The target was an anti-sigma factor antagonist from Actinomycetota, or possibly one domain of it. The site on it consisted of a strand and a neighbouring helix, where small hydrophobic patches lay among mostly acidic side chains. The binder was a nanobody, numbered here sequentially along its chain.

Target sequence: MAAHSLSLEVDRREDGAPCLIVGGEIDLSTAPALEEAAGALLDERPNTLVLDFAGVPFCDSSGIGVLVRLYNRATVIGCRLVVRRPTVNVRGVLDMTSLTRVLRIDGDQPDASPTT

Starting nanobody: QVQLVESGGGLVQAGGSLRLSCAASGRTSSINAIGWFRQAQGKEREFVATIYVPYGVKYYTNSVKGRFTISRDDATNTVYLQMNSLKPEDTAIYYCAASLDPRVYGLEKPEDVDYWGQGTQVTVSS

Computed backbone of the complex, before any changes:
Amino acid sequence: MAAHSLSLEVDRREDGAPCLIVGGEIDLSTAPALEEAAGALLDERPNTLVLDFAGVPFCDSSGIGVLVRLYNRATVIGCRLVVRRPTVNVRGVLDMTSLTRVLRIDGDQPDASPTT
Amino acid sequence: QVQLVESGGGLVQAGGSLRLSCAASGRTSSINAIGWFRQAQGKEREFVATIYVPYGVKYYTNSVKGRFTISRDDATNTVYLQMNSLKPEDTAIYYCAASLDPRVYGLEKPEDVDYWGQGTQVTVSS
Repeated sequence: MAAHSLSLEVDRREDGAPCLIVGGEIDLSTAPALEEAAGALLDERPNTLVLDFAGVPFCDSSGIGVLVRLYNRATVIGCRLVVRRPTVNVRGVLDMTSLTRVLRIDGDQPDASPTT
Repeated sequence: QVQLVESGGGLVQAGGSLRLSCAASGRTSSINAIGWFRQAQGKEREFVATIYVPYGVKYYTNSVKGRFTISRDDATNTVYLQMNSLKPEDTAIYYCAASLDPRVYGLEKPEDVDYWGQGTQVTVSS
């Protein structure tokens, strides 16, 4: 069927810090788009770059590779890379790959399976 | 060369909606970023919303976020700006703008624009 694509939108916070709002699955076919969009924001040399993952239900090894490369680039310029609102599944992948040890994770999404 | 032709401007009451269209023709495969700027009377031309074409990355100025939506139809080389919840402060001439420079990801500065349309007037009455 049709190939996946990411929805990518740049939001700038009041202090000017860029936030990249990501929607869709991050896999081999979509990871280059994420890397290019985030990379363009890093070229501005911000103090912080936020990746808003609220709309990301799935992230595989291609996406993890992008996050590692973005983290390394951000570190070179003194930029803090923050992942905001990861879904439970994506947070689990970040935990299993130990990215949570180096990335700042803000505002995990609520549990989708509420307990009474 | 690239030609940009806007349409859809007009007079609308506050709270209303308009949809602007920009038809691109010519060497459209060379367009790297495309979108909308506006100029209110007595002010400088300012960025409204643009799309980085290779990956569809959308950029919005803060004052229109949540009210305006930019979109692009690849088959017709047409870019749209859906403007909802219009305010008198949105009154301006709206220009379609395109950049061919592959280093321009967020087309947010007028000096980075390679081609301008003729402009279409949007007037929001209170």

All structures and outcomes below were computed rather than measured, so they are plausible predictions that remain unverified.

At the start, the backbone of nanobody Lys58, in CDR2, hydrogen-bonded to that of Leu8 and Val10 in the target strand. Nanobody Tyr59, Tyr60 and Lys65 also lay along this strand, while Tyr52, Tyr55 and Val57 reached the helix. From CDR3, Tyr105 touched the helix and Glu108 paired with target Arg12. Each variant was built on, and compared with, the best design so far, called the working design.

## Variant 1: position 105

The CDR3 mutation p.Tyr105Asp was predicted to bind far worse. The tyrosine had rested against target Glu36 and Ala40, whereas the aspartate variant had no reliable pose. Placing a negative charge beside an acidic helix probably caused repulsion.

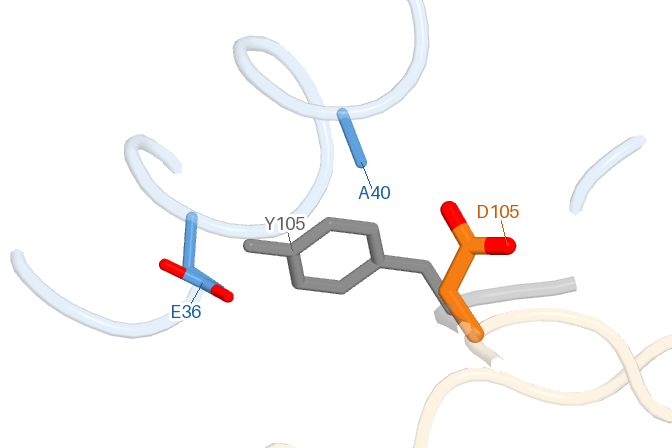
The p.Tyr105Asp mutation near target Glu36 and Ala40, with the old side chain gray, the new one orange and target residues blue. Throughout, dashed lines are the polar contacts of just the one model drawn; only those that persist from model to model count as bonds in the text.

## Variant 2: positions 55 and 105

Together, p.Tyr55Lys and p.Tyr105Arg had a strongly negative predicted effect. Both tyrosines had touched target Glu36, with Tyr55 also covering Ala33 and Tyr105 covering Ala40. Positive charges might seem suited to this helix, but no dependable complex emerged, and the two mutations could not be judged separately.

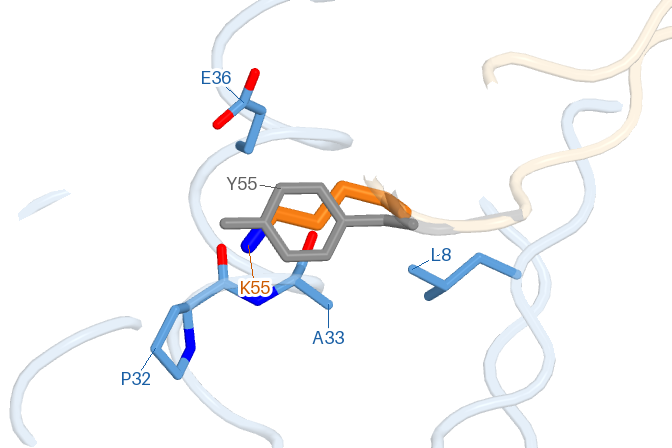
The p.Tyr55Lys mutation, laid onto the earlier design's pose, near target Pro32, Ala33 and Glu36.

## Variant 3: position 114

With p.Asp114Glu in CDR3, the nanobody was predicted to bind better. Neither residue made lasting contact with the target, so the contacts did not explain the gain. Glu114 joined the working design.

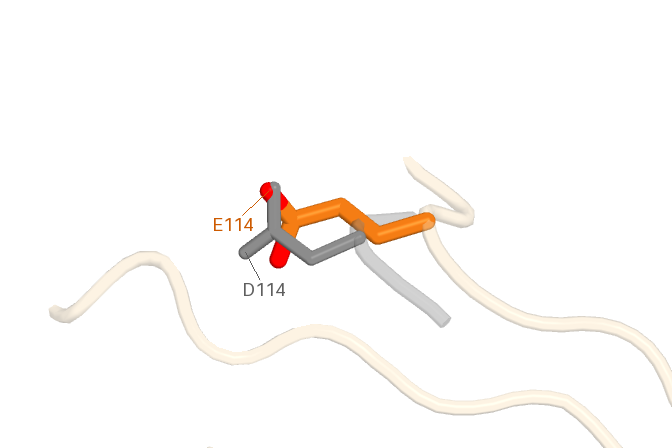
The p.Asp114Glu mutation, with no target residue close enough to be drawn.

## Variant 4: positions 52, 57 and 108

Combining p.Tyr52Val, p.Val57Met and p.Glu108Tyr made predicted binding much worse. Tyr52 had hydrogen-bonded to target Glu36, Val57 had sat against Leu8 and Ala37, and Glu108 had formed a salt bridge with Arg12. The variant could not be placed with confidence, and any of the three mutations might have been responsible.

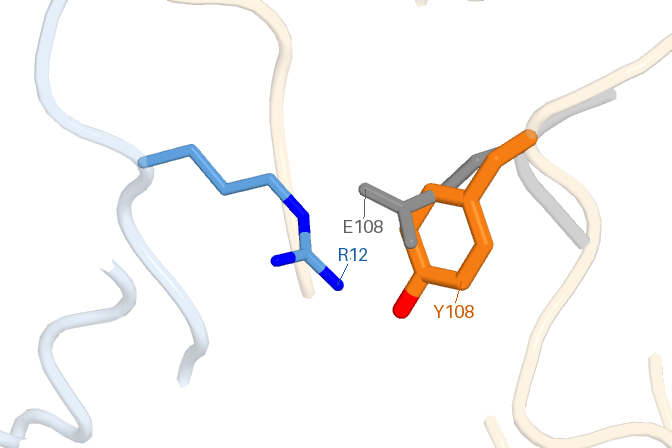
The p.Glu108Tyr mutation, laid onto the earlier design's pose, beside target Arg12.

## Variant 5: positions 52 and 58

The predicted effect of p.Tyr52Arg with p.Lys58Leu, both in CDR2, was positive. Arg52 replaced the hydrogen bond to target Glu36 with a salt bridge. Leu58 kept the backbone bonds to Leu8 and Val10 and, like the lysine, leaned on Glu9. Nanobody Tyr55 also gained contact with Pro32. The new charge pair was a plausible cause, though neither mutation was tested alone. Both were carried forward.

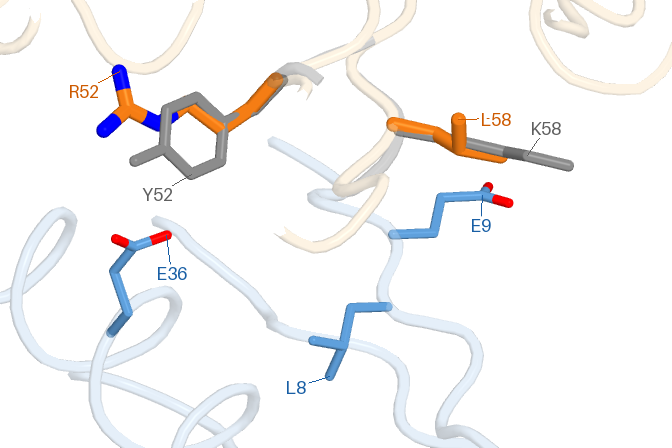
The p.Lys58Leu and p.Tyr52Arg mutations with target Leu8, Glu9 and Glu36.

## Variant 6: positions 55, 59 and 105

A variant carrying p.Tyr55Asp, p.Tyr59Ile and p.Tyr105Phe was predicted to bind far worse. In a shifted pose, Asp55 lost the tyrosine's contacts with target Pro32 and Ala33. It hydrogen-bonded to the backbone of Ala37 but brought its negative charge close to Glu36. Ile59 only grazed Val10, and Phe105 left Glu36 to lie against Val10, Ala40 and Leu41. Repulsion and lost packing may both have contributed.

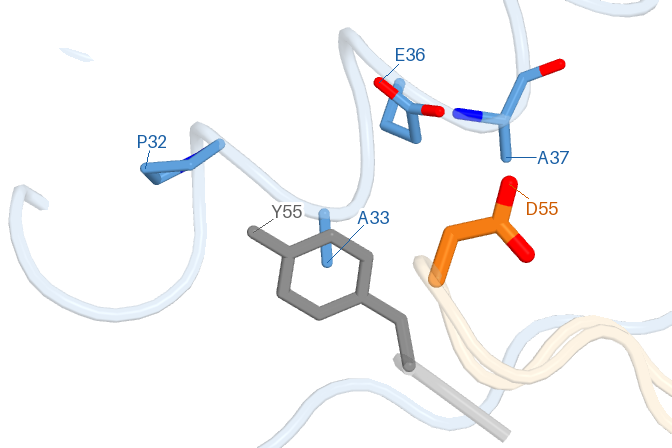
The p.Tyr55Asp mutation with target Pro32, Ala33, Glu36 and Ala37.

## Variant 7: positions 58 and 105

Pairing the reversion p.Leu58Lys with p.Tyr105Phe gave a negative predicted effect. Lys58 preserved the backbone bonds but no longer rested on target Glu9. Phe105, lacking the tyrosine's hydroxyl, kept Ala40 and lost Glu36. Either loss could have mattered.

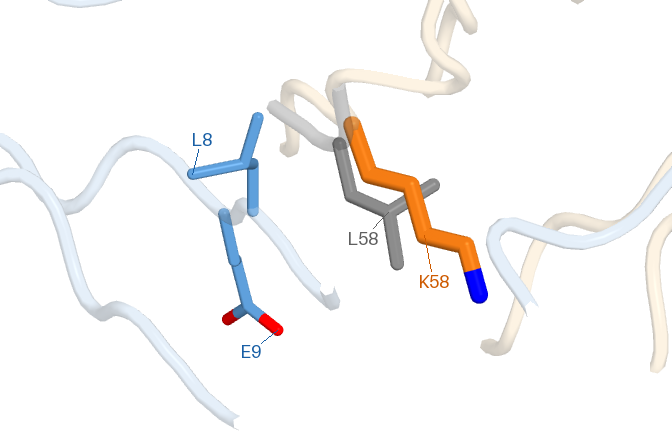
The p.Leu58Lys mutation beside target Leu8 and Glu9.

## Variant 8: position 59

On its own, p.Tyr59Glu in CDR2 was predicted to bind much worse. The glutamate still touched target Val10 and even added a salt bridge with Arg12, while nanobody Leu58 lost contact with Glu9 and Tyr105 reached Val10 and Leu41. An aromatic ring probably covered the hydrophobic valine better than a carboxylate, which is costly to remove from water.

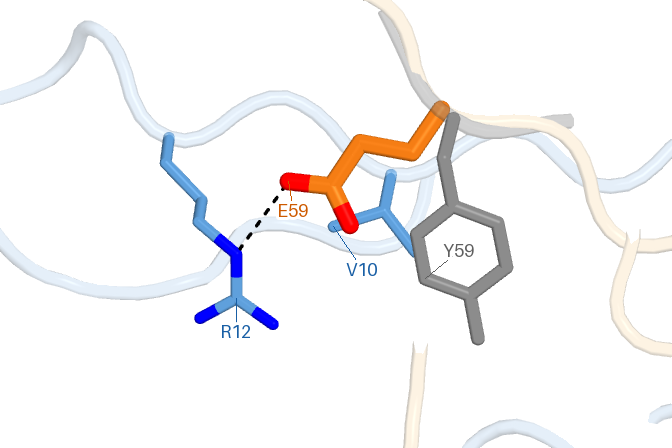
The p.Tyr59Glu mutation with target Val10 and Arg12.

## Variant 9: positions 55, 58 and 100

The predicted effect of p.Tyr55Thr, p.Leu58Lys and p.Leu100Gln was strongly negative. Thr55 hydrogen-bonded to target Glu36 and kept Ala33, but fell short of Pro32. Lys58 again lacked the leucine's contact with Glu9, and CDR3 position 100 had no steady contact before or after. Reduced packing was a possible cause, as was a change within the loop.

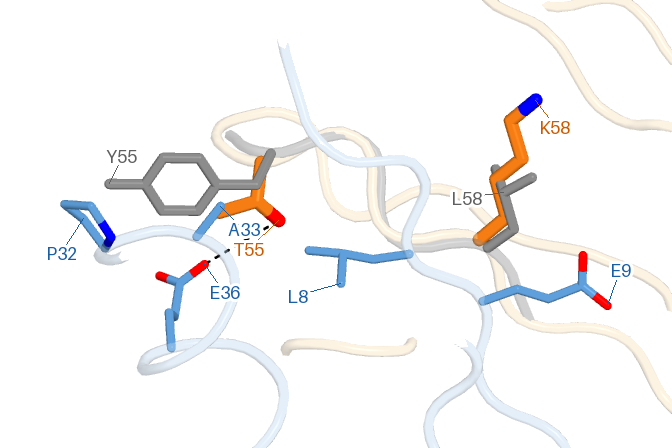
The p.Tyr55Thr and p.Leu58Lys mutations with target Leu8, Glu9, Pro32, Ala33 and Glu36.

## Variant 10: position 58

The single mutation p.Leu58Arg left predicted binding about the same. Arginine kept the backbone bonds and traded packing on target Glu9 for a salt bridge with it, plus a hydrogen bond to Ser7. Such polar contacts compete with water, which may be why they brought no net gain. Leu58 stayed.

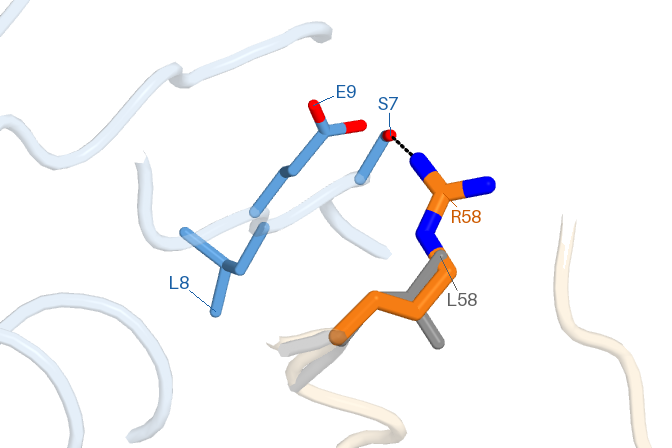
The p.Leu58Arg mutation with target Ser7, Leu8 and Glu9.

## Variant 11: position 108

Reversing a charge with p.Glu108Arg had a large negative predicted effect. Glu108 had paired with target Arg12 while sitting near the like-charged Glu44. Arginine could in principle have suited Glu44, but the model found no convincing pose. This suggested that the attraction to Arg12 mattered more than the repulsion from Glu44.

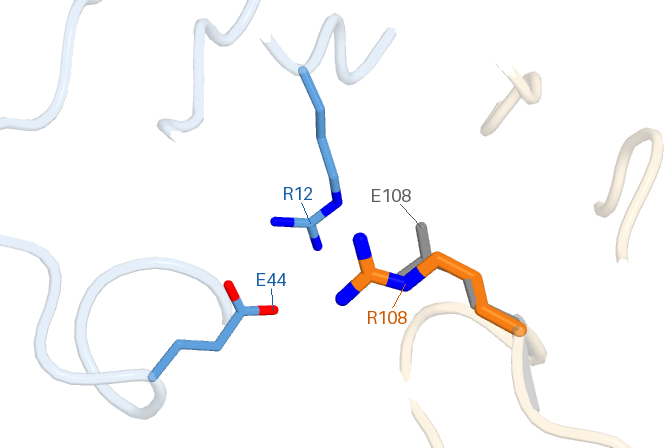
The p.Glu108Arg mutation, laid onto the earlier design's pose, with target Arg12 and Glu44.

## Variant 12: positions 57 and 58

With p.Val57Leu and p.Leu58Phe, the nanobody was predicted to bind far worse. Leu57 kept target Ala37 but left Leu8 for Val10 and Leu41, and Phe58 held the backbone bonds without resting on Glu9. Nanobody Arg52 lost its salt bridge to Glu36, and Tyr55 gave up Pro32 and Ala33 while gaining Ala40. The extra bulk seemed to have displaced CDR2 along the helix.

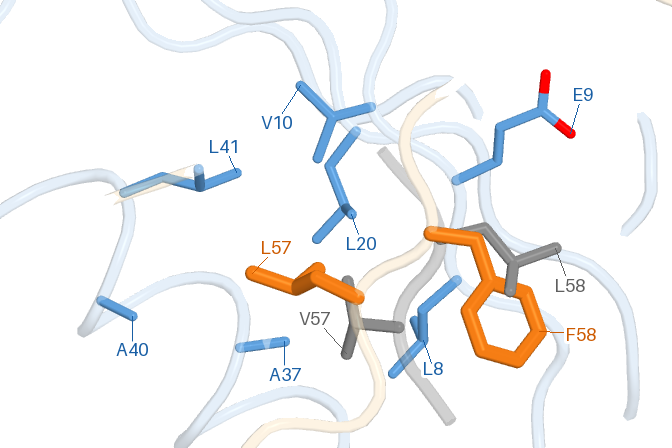
The p.Val57Leu and p.Leu58Phe mutations with target Leu8, Glu9, Val10, Ala37 and Leu41.

## Variant 13: positions 53, 105 and 113

The combination of p.Val53Ala, p.Tyr105Pro and p.Val113Ala was predicted to bind better. Ala53 brushed target Glu36, where the valine had made no steady contact. Pro105 only skimmed Ala40 and Glu44, and position 113 remained without a steady partner. Nanobody Arg52 now packed against Glu36 as well as pairing with it, perhaps because the smaller side chains made room. No single mutation could be credited, and all three entered the working design.

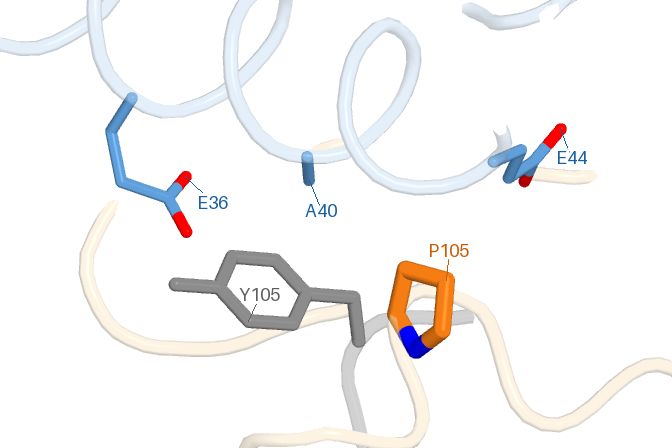
The p.Tyr105Pro mutation with target Glu36, Ala40 and Glu44.

## Variant 14: position 105

The predicted effect of p.Pro105Thr was roughly neutral. Threonine sat more firmly on target Ala40 than proline had, while nanobody Arg52 lost its packing against Glu36. The position apparently accepted either small, uncharged residue, and Pro105 was retained.

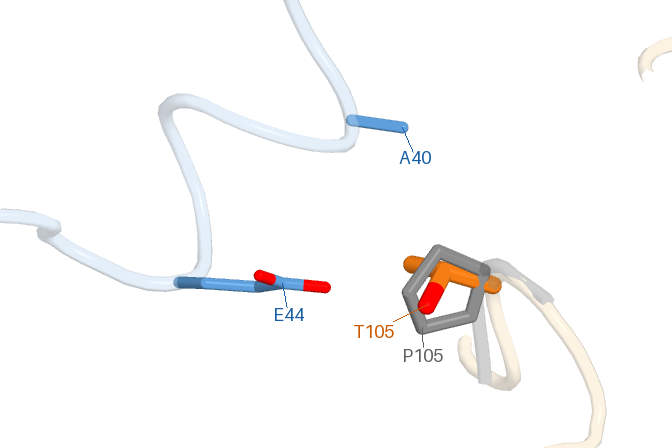
The p.Pro105Thr mutation near target Ala40 and Glu44.

## Variant 15: position 59

The p.Tyr59Trp variant was predicted to bind about as well as the working design. Tryptophan covered target Val10 as tyrosine had, and nanobody Pro105 settled against Ala40 and Glu44. Either aromatic ring seemed sufficient here, and Tyr59 remained.

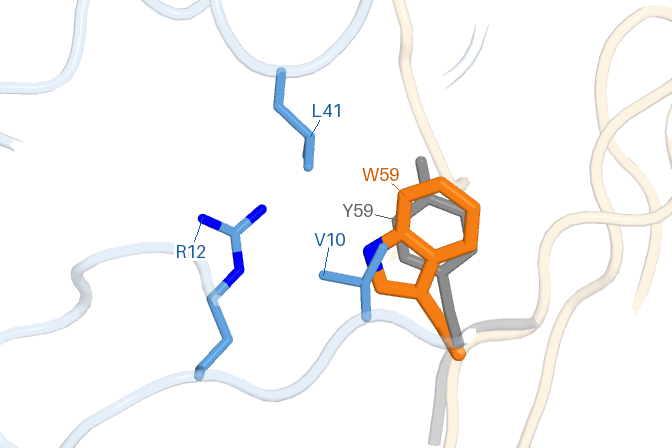
The p.Tyr59Trp mutation with target Val10, Arg12 and Leu41.

## Variant 16: positions 52 and 57

Shortening two side chains with p.Arg52Ser and p.Val57Ala gave a strongly negative predicted effect. No trustworthy pose remained. Serine could not reproduce the arginine's salt bridge to target Glu36, and alanine would probably fill less of the space by Leu8 and Ala37, but their separate costs were unknown.

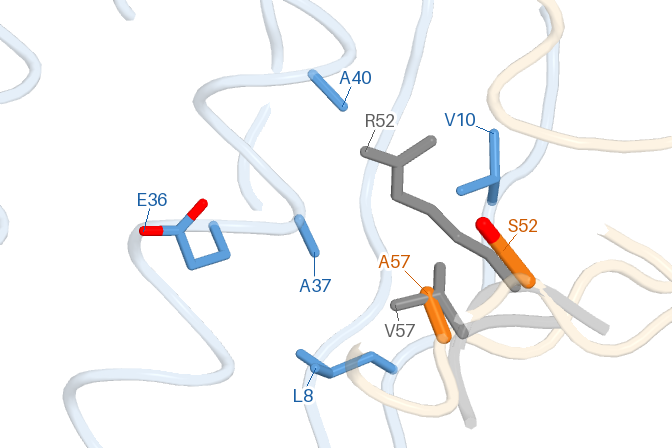
The p.Val57Ala and p.Arg52Ser mutations with target Leu8, Glu36 and Ala37.

## Variant 17: positions 57, 58 and 108

Predicted binding was far worse with p.Val57Ile, p.Leu58Phe and p.Glu108Trp. The binding pose became uncertain, so no new contacts could be assigned. Tryptophan removed the charge that had paired with target Arg12, and the larger residues at 57 and 58 may have crowded the strand around Leu8 and Glu9.

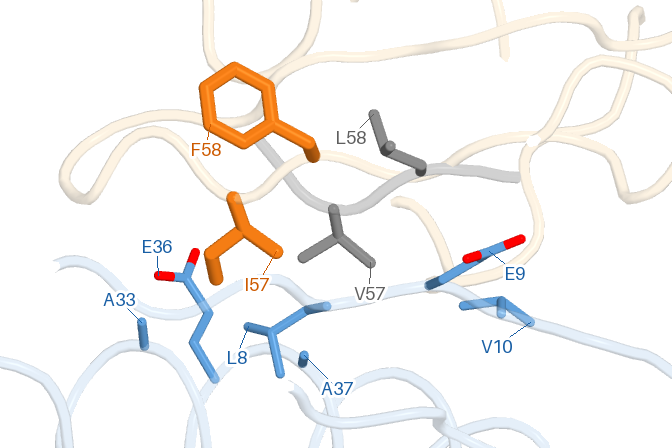
The p.Val57Ile and p.Leu58Phe mutations with target Leu8, Glu9, Val10 and Ala37.

## Variant 18: positions 52 and 55

The pair p.Arg52Lys and p.Tyr55Arg was predicted to bind much worse. Lys52 made no steady contact, despite keeping the positive charge. Arg55 took over the salt bridge to target Glu36 and still touched Pro32 and Ala33, while nanobody Pro54 also met Glu36. The geometry of the charge pair may have mattered, or arginine may have been a poor substitute for the ring.

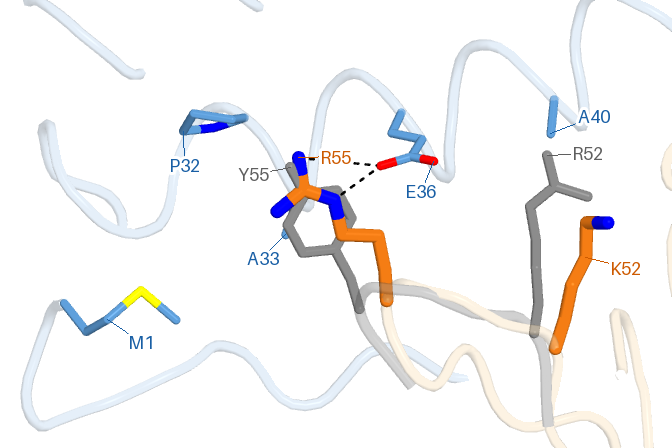
The p.Tyr55Arg and p.Arg52Lys mutations with target Pro32, Ala33 and Glu36.

## What the predictions favored

The best design overall was variant 13, predicted to bind far better than the starting nanobody. It carried p.Tyr52Arg, p.Val53Ala, p.Lys58Leu, p.Tyr105Pro, p.Val113Ala and p.Asp114Glu.

Final nanobody: QVQLVESGGGLVQAGGSLRLSCAASGRTSSINAIGWFRQAQGKEREFVATIRAPYGVLYYTNSVKGRFTISRDDATNTVYLQMNSLKPEDTAIYYCAASLDPRVPGLEKPEDAEYWGQGTQVTVSS

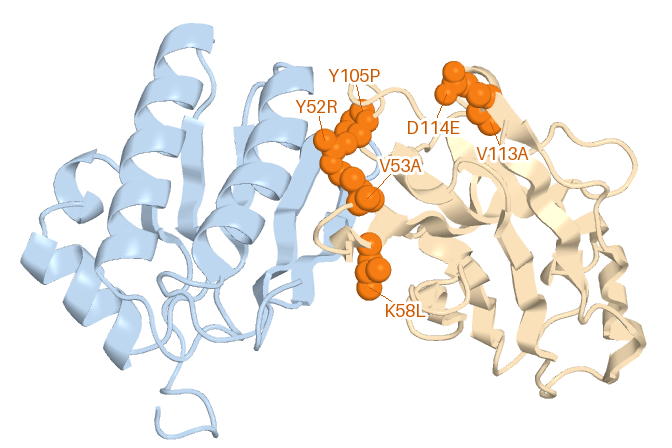
The final complex, with the target pale blue, the binder pale orange and the side chains that differ from the start shown as orange spheres.

Along the target strand, the predictions favored backbone pairing from nanobody position 58 to Leu8 and Val10, with leucine or arginine serving about equally. Position 59 suited an aromatic ring over Val10. Framework Tyr60 and Lys65, never varied, ended up against target Glu9 and Asp11 respectively.

Toward the helix, the favored arrangement was Arg52 paired with target Glu36, Tyr55 spread over Pro32, Ala33 and Glu36, and Val57 between Leu8 and Ala37. Every variant that replaced Tyr55 or Val57 was predicted to bind far worse, though each also carried other mutations. In CDR3, the predictions favored Glu108 opposite target Arg12 and accepted a small, uncharged residue at 105. They also favored Glu114, for reasons the contacts did not reveal.

The clearest things to avoid were aspartate at 105, glutamate at 59 and arginine at 108, with added bulk at 57 and 58 also suspect. A new salt bridge was not enough to improve predicted binding, and this target appeared to favor charge pairs that left the surrounding packing intact.